The target was a DUF3263 domain-containing protein from Rhodococcus, or possibly one domain of it: MDSQDSAILELACRWLPYGGPPPEEILVDFGMAELRFDQQLLKILGSMSSRHLSDVDRIMLQKQLLERRERRRRSNIPVP

The starting binder was a nanobody, numbered sequentially along its chain: QVQLQESGGGLVQAGGSLRLSCAAAGRGSSLDSAGWFRQAPGKEREFVGTMRLSDGATYYADSVKGRFIISRDNAKNTVYLQMNSLKPEDTAVYYCAAVVRSLSTGPRELYWGQGTQVTVSS

All structures here were modeled, so every effect on binding is a prediction rather than a measurement.

The first step combined S33E in CDR1 with Y59R in CDR2, and the pair was predicted to be severely damaging. Binder S33 had hydrogen-bonded to target D29, including its backbone, while binder Y59 lay against target G31. The variant could not be placed reliably. Glutamate beside an aspartate may have caused repulsion, but either edit could have been responsible.

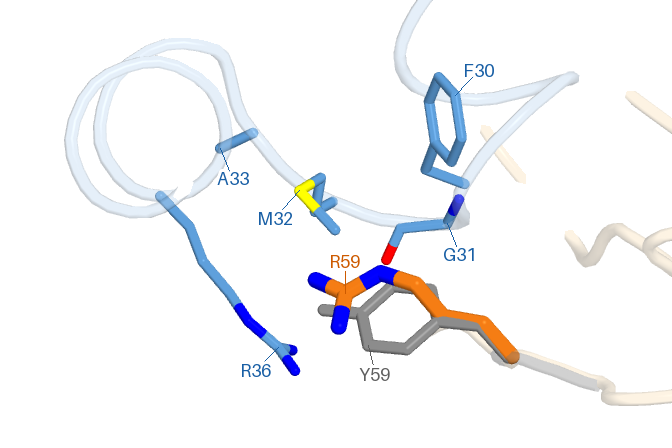
Y59R is overlaid on the earlier pose near target F30, G31 and R36, with the old side chain gray, the new one orange and target residues blue. Only one of the repeated predictions is pictured each time, with dashes for its possible hydrogen bonds; only those that persist from model to model count as bonds in the text.

T50I in CDR2 with L110I in CDR3 also greatly underperformed the starting design in silico. Binder T50 had touched target V28 and hydrogen-bonded to its backbone, and binder L110 had rested against target E25 and V28. Isoleucine removed a hydroxyl at one site and moved a branch point at the other, and no dependable complex emerged.

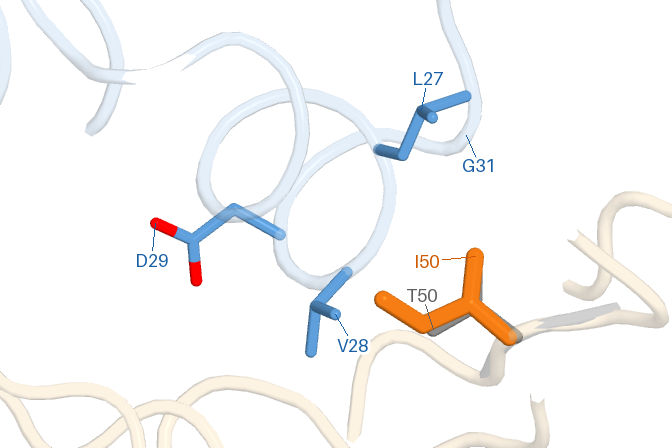
T50I is overlaid on the earlier pose near target L27, V28 and D29.

L31R in CDR1 with R108S in CDR3 improved predicted binding, and both edits entered the running best. Binder position 31 made no lasting contact before or after. Binder R108 had formed a salt bridge with target D29, whereas the shorter serine hydrogen-bonded to target W15 and E25. Binder R101 took over the bridge and also touched target R14, binder D55 gained a hydrogen bond to target S3, and binder L110 lost target V28. Shortening residue 108 may have let the loop settle differently, although neither edit was tested alone.

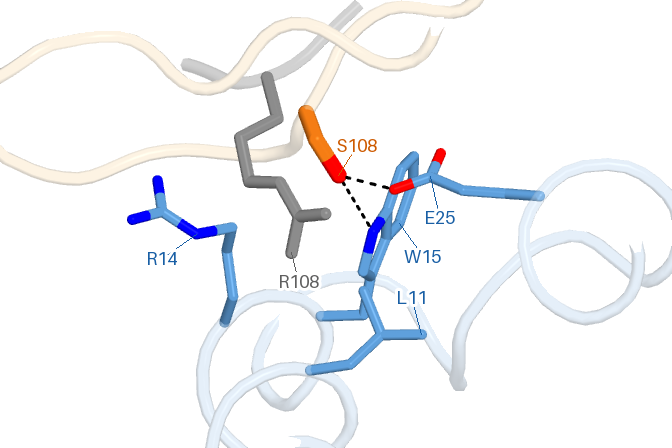
R108S is shown near target R14, W15 and E25, with the old binder overlaid on the new pose.

The CDR2 edits T50D and Y59Q were strongly disfavored by the calculation. In the running best, binder Y59 hydrogen-bonded to target Q4 and touched target F30 and G31, while binder T50 still held the backbone of target V28. The variant had no trustworthy placement. Aspartate may have been poorly suited to the nonpolar valine and nearby acidic target D29, though the loss of the tyrosine ring could also have mattered.

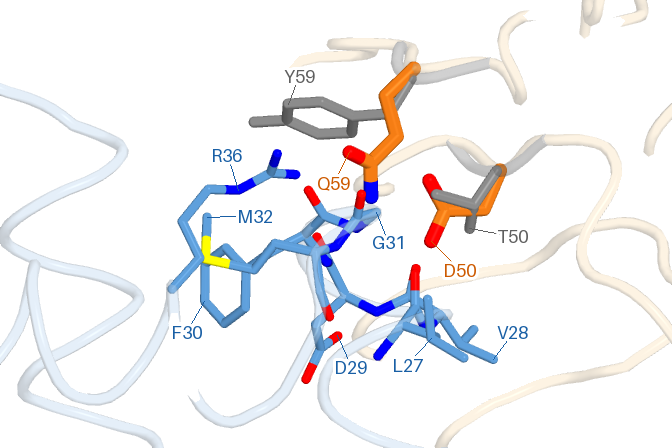
T50D and Y59Q are overlaid on the earlier pose near target V28, D29, F30 and G31.

With L110R alone, predicted binding was sharply reduced. Binder L110 had been lying against target E24, so a salt bridge might have seemed possible, yet the model found no convincing complex. Arginine may have been too long for the space, or too close to binder R45, which already paired with that glutamate.

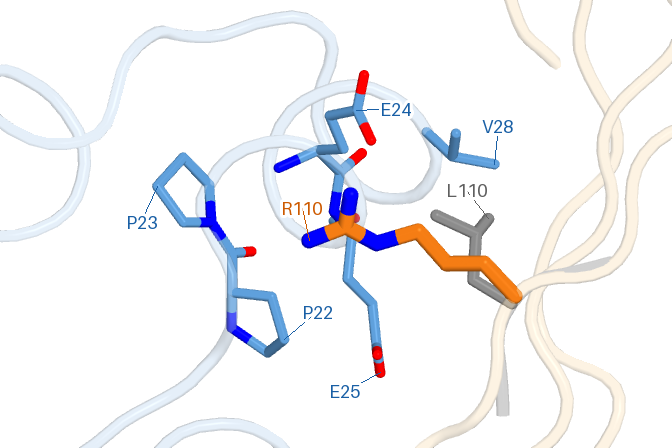
L110R is overlaid on the earlier pose near target E24, E25 and V28.

S33D with the CDR3 edit R101K fell far below the running best in silico, leaving the binding geometry uncertain. Binder S33 had hydrogen-bonded to target D29, and binder R101 had formed a salt bridge with it while lying against the like-charged target R14. Aspartate plausibly repelled D29, and lysine kept the charge but lacked arginine's flat group of hydrogen-bond donors. Their effects could not be separated.

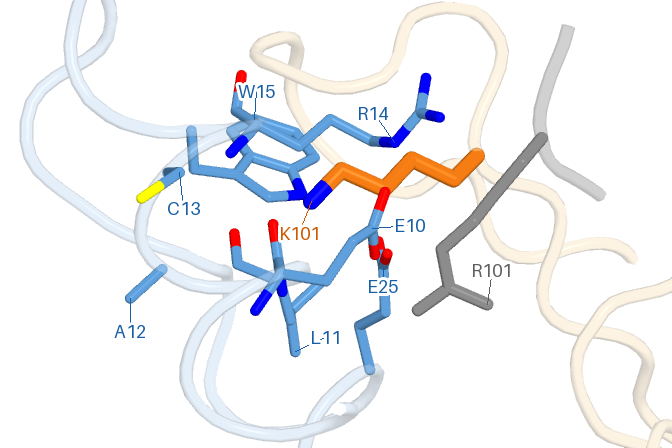
R101K is overlaid on the earlier pose near target E10, R14 and W15.

Y59T was predicted to be tolerated, performing about as well as the running best without replacing it. Threonine kept the contact with target G31 but lost those with target Q4 and F30. Binder R52 also let go of target D29 and F30, while binder V99 and L110 gained contacts with target D29 and V28, respectively. Those gains may have offset the losses, and the ring appeared dispensable.

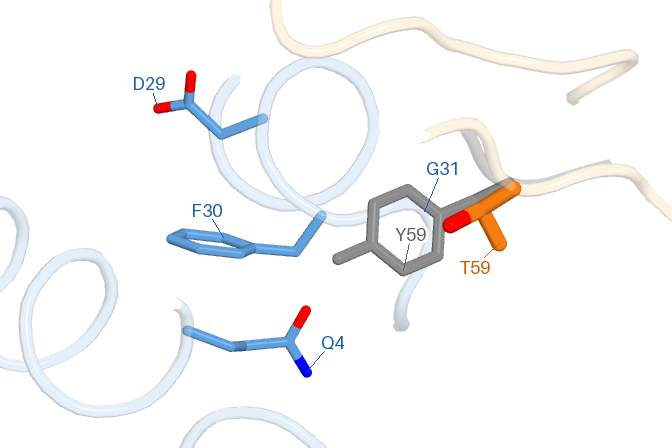
Y59T is shown near target Q4, F30 and G31.

The calculation strongly disfavored G106W with S108G, both in CDR3. The backbone of binder G106 had hydrogen-bonded to target R14, and binder S108 to target W15 and E25. Tryptophan may have crowded the loop, while glycine removed the serine hydroxyl. No reliable pose remained to distinguish these explanations.

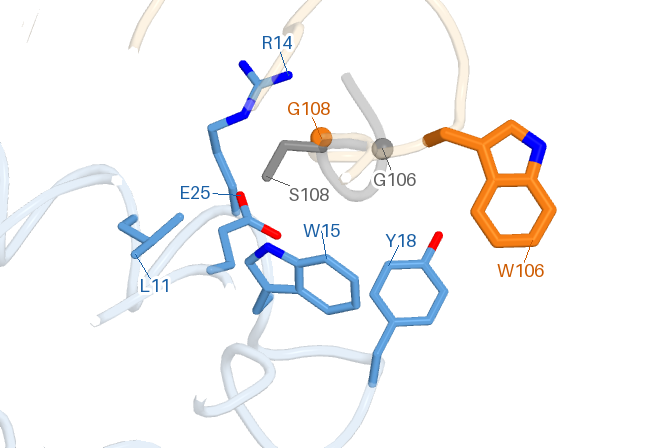
G106W and S108G are shown near target R14, W15, Y18 and E25.

S29L in CDR1 with S108V underperformed by a wide margin in silico. Binder position 29 had no steady contact in either form. Valine gave up the serine's hydrogen bonds to target W15 and E25 and touched target P22 instead. The pose shifted: binder F47, T50 and Y59 gained contacts, but binder S33 no longer nestled against target V28 and D29, and binder R45 lost its salt bridge to target E24. This suggested that the serine helped position the nanobody, although S29L may have contributed to the shift.

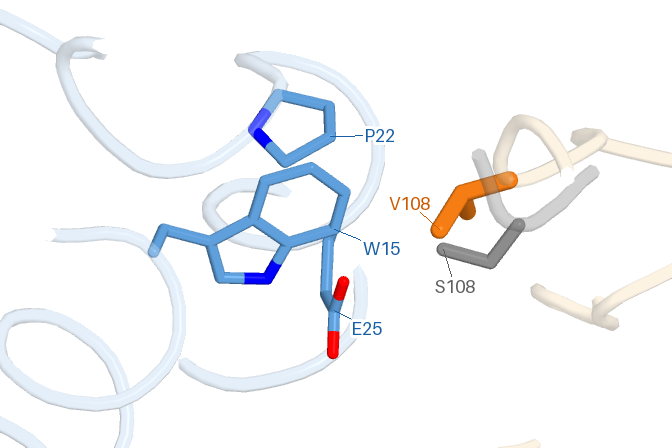
S108V is shown near target W15, P22 and E25, with the old binder overlaid on the new pose.

T50I, now made alone, was predicted to be highly damaging and gave no credible complex. Isoleucine might seem a natural partner for target V28, but it was larger than threonine and had no hydroxyl to offer that residue's backbone. Together with the T50D variant, this pointed to a need for a small, neutral hydrogen-bond donor.

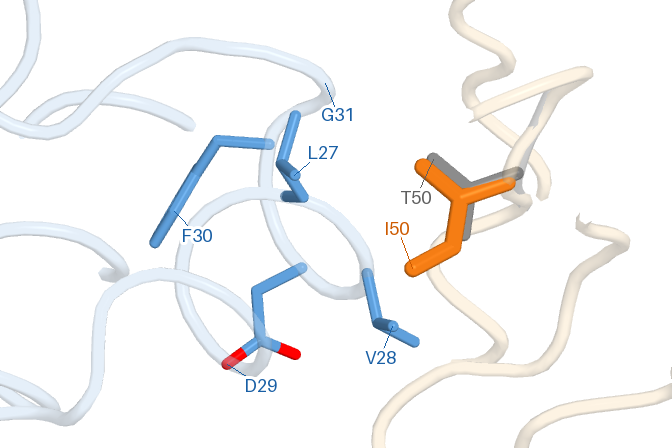
T50I is overlaid on the earlier pose near target V28, D29 and G31.

Predicted binding dropped steeply with P107L in CDR3. Binder P107 had sat against the aromatic target residues W15 and Y18, whereas the leucine variant could not be positioned with confidence. Proline both stacks well on aromatic rings and restrains the backbone, so nonpolar character alone was apparently insufficient.

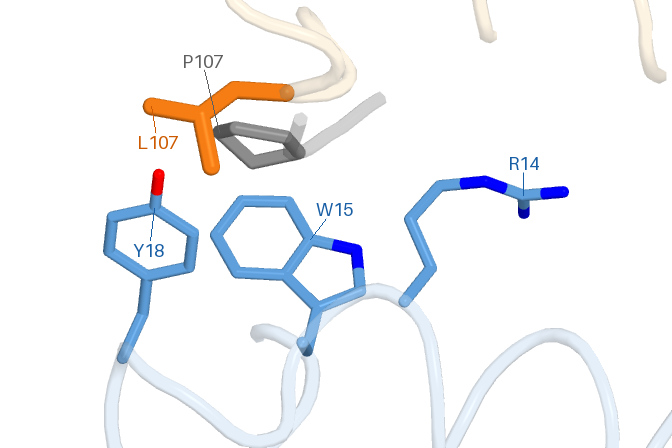
P107L is shown near target R14, W15 and Y18.

Y59D with S108N was heavily disfavored by the calculation, and its pose was unresolved. Aspartate put a charge where binder Y59 had met target Q4, F30 and G31. Asparagine could still form hydrogen bonds, but perhaps not with the geometry that serine offered target W15 and E25. Neither edit could be singled out.

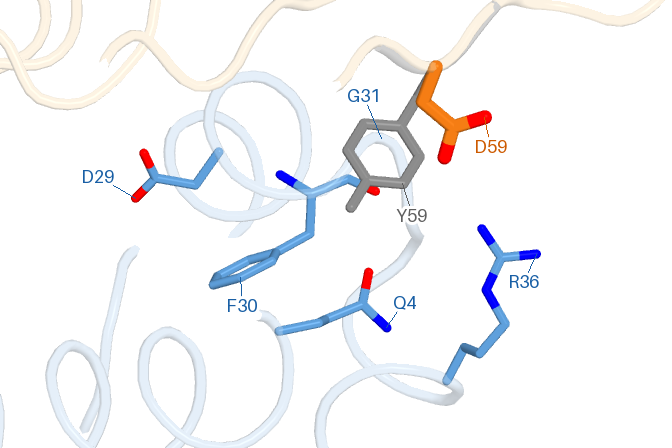
Y59D is overlaid on the earlier pose near target Q4, F30 and G31.

P107G with S108V greatly reduced predicted binding. These edits removed both the binder's ring against target W15 and Y18 and its hydroxyl between target W15 and E25. Glycine probably loosened the loop as well, and no well-defined complex was obtained.

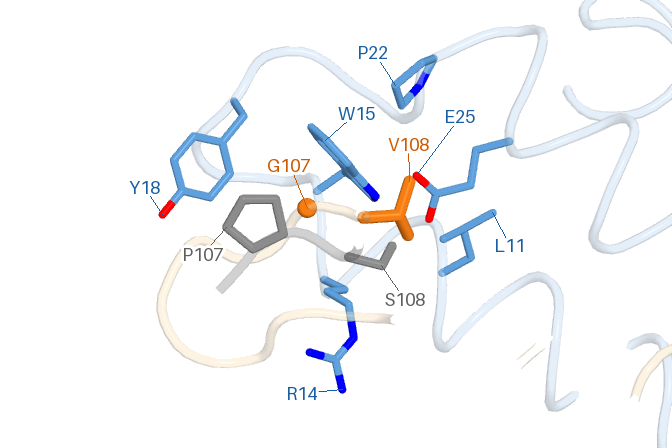
P107G and S108V are overlaid on the earlier pose near target W15, Y18 and E25.

On its own, P107Y substantially underperformed the running best in silico. Tyrosine could in principle have stacked with target W15 and Y18, but the model gave it no secure placement. As with leucine, the likely missing features were proline's compact shape and backbone restraint.

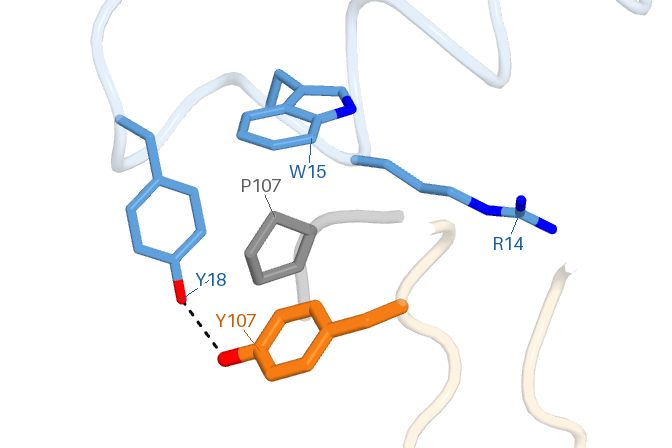
P107Y is shown near target R14, W15 and Y18.

G106L with P107L was predicted to be very damaging, again without a dependable pose. Adding a side chain at binder position 106 may have disturbed its backbone hydrogen bond to target R14. However, P107L alone had already caused a large loss, so this step revealed little about the glycine.

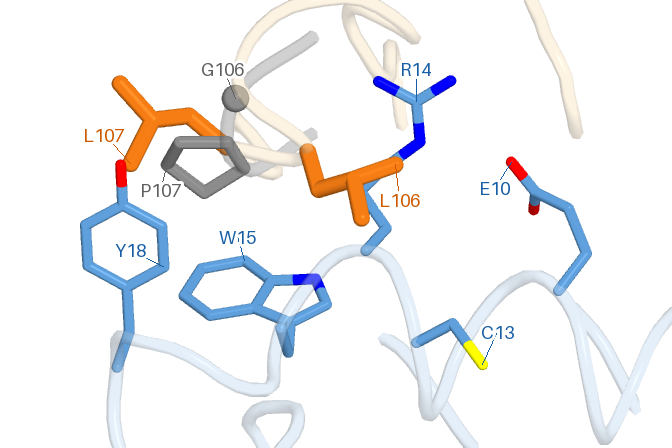
G106L and P107L are overlaid on the earlier pose near target R14, W15 and Y18.

S29F in CDR1 was predicted to be advantageous and joined the running best. Neither serine nor phenylalanine at this binder position touched the target consistently. Elsewhere, binder D55 settled against target S3, and binder L110 against target E25. The effect may have been indirect, as the contacts did not explain it.

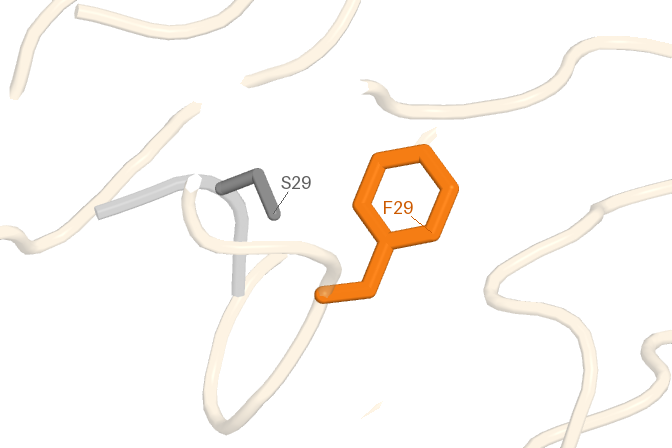
S29F is shown with the old binder overlaid on the new pose and no target residue close enough to draw.

The best design overall carried S29F, L31R and R108S. It far outperformed the starting nanobody in silico, with moderate confidence in its modeled interface. Its sequence was: QVQLQESGGGLVQAGGSLRLSCAAAGRGFSRDSAGWFRQAPGKEREFVGTMRLSDGATYYADSVKGRFIISRDNAKNTVYLQMNSLKPEDTAVYYCAAVVRSLSTGPSELYWGQGTQVTVSS

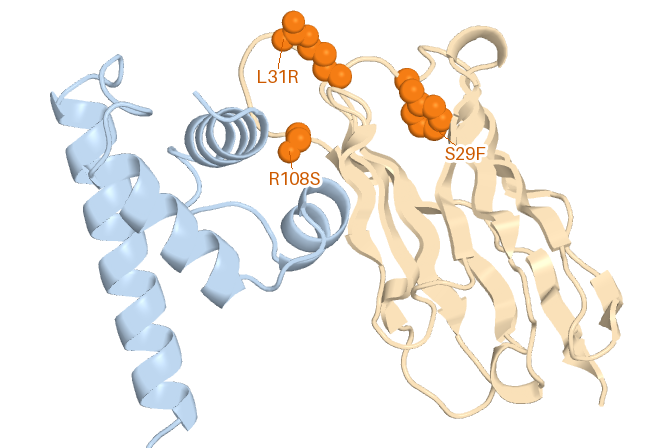
The final complex is shown with the target pale blue, the binder pale orange and the changed side chains as orange spheres.

The predictions favored a binder that gripped two neighboring patches. At the target helix containing V28 and D29, they favored small hydroxyl side chains at binder positions 33 and 50, nonpolar support from binder F37, F47, V99 and L110, and binder R45 and R101 paired with target E24 and with E10 and D29, respectively. At target R14, W15, Y18 and E25, they favored CDR3 backbone hydrogen bonds from binder L103 and G106, a proline at 107 and a serine at 108. Binder position 59 accepted tyrosine or threonine, while phenylalanine at 29 helped without steady contact.

The clearest edits to avoid, by these predictions, were isoleucine at binder position 50, arginine at 110 and larger replacements for the proline at 107. On the weaker evidence of paired edits, the calculations also disfavored acidic side chains at binder positions 33, 50 and 59, bulk at 106, and giving up the serine at 108.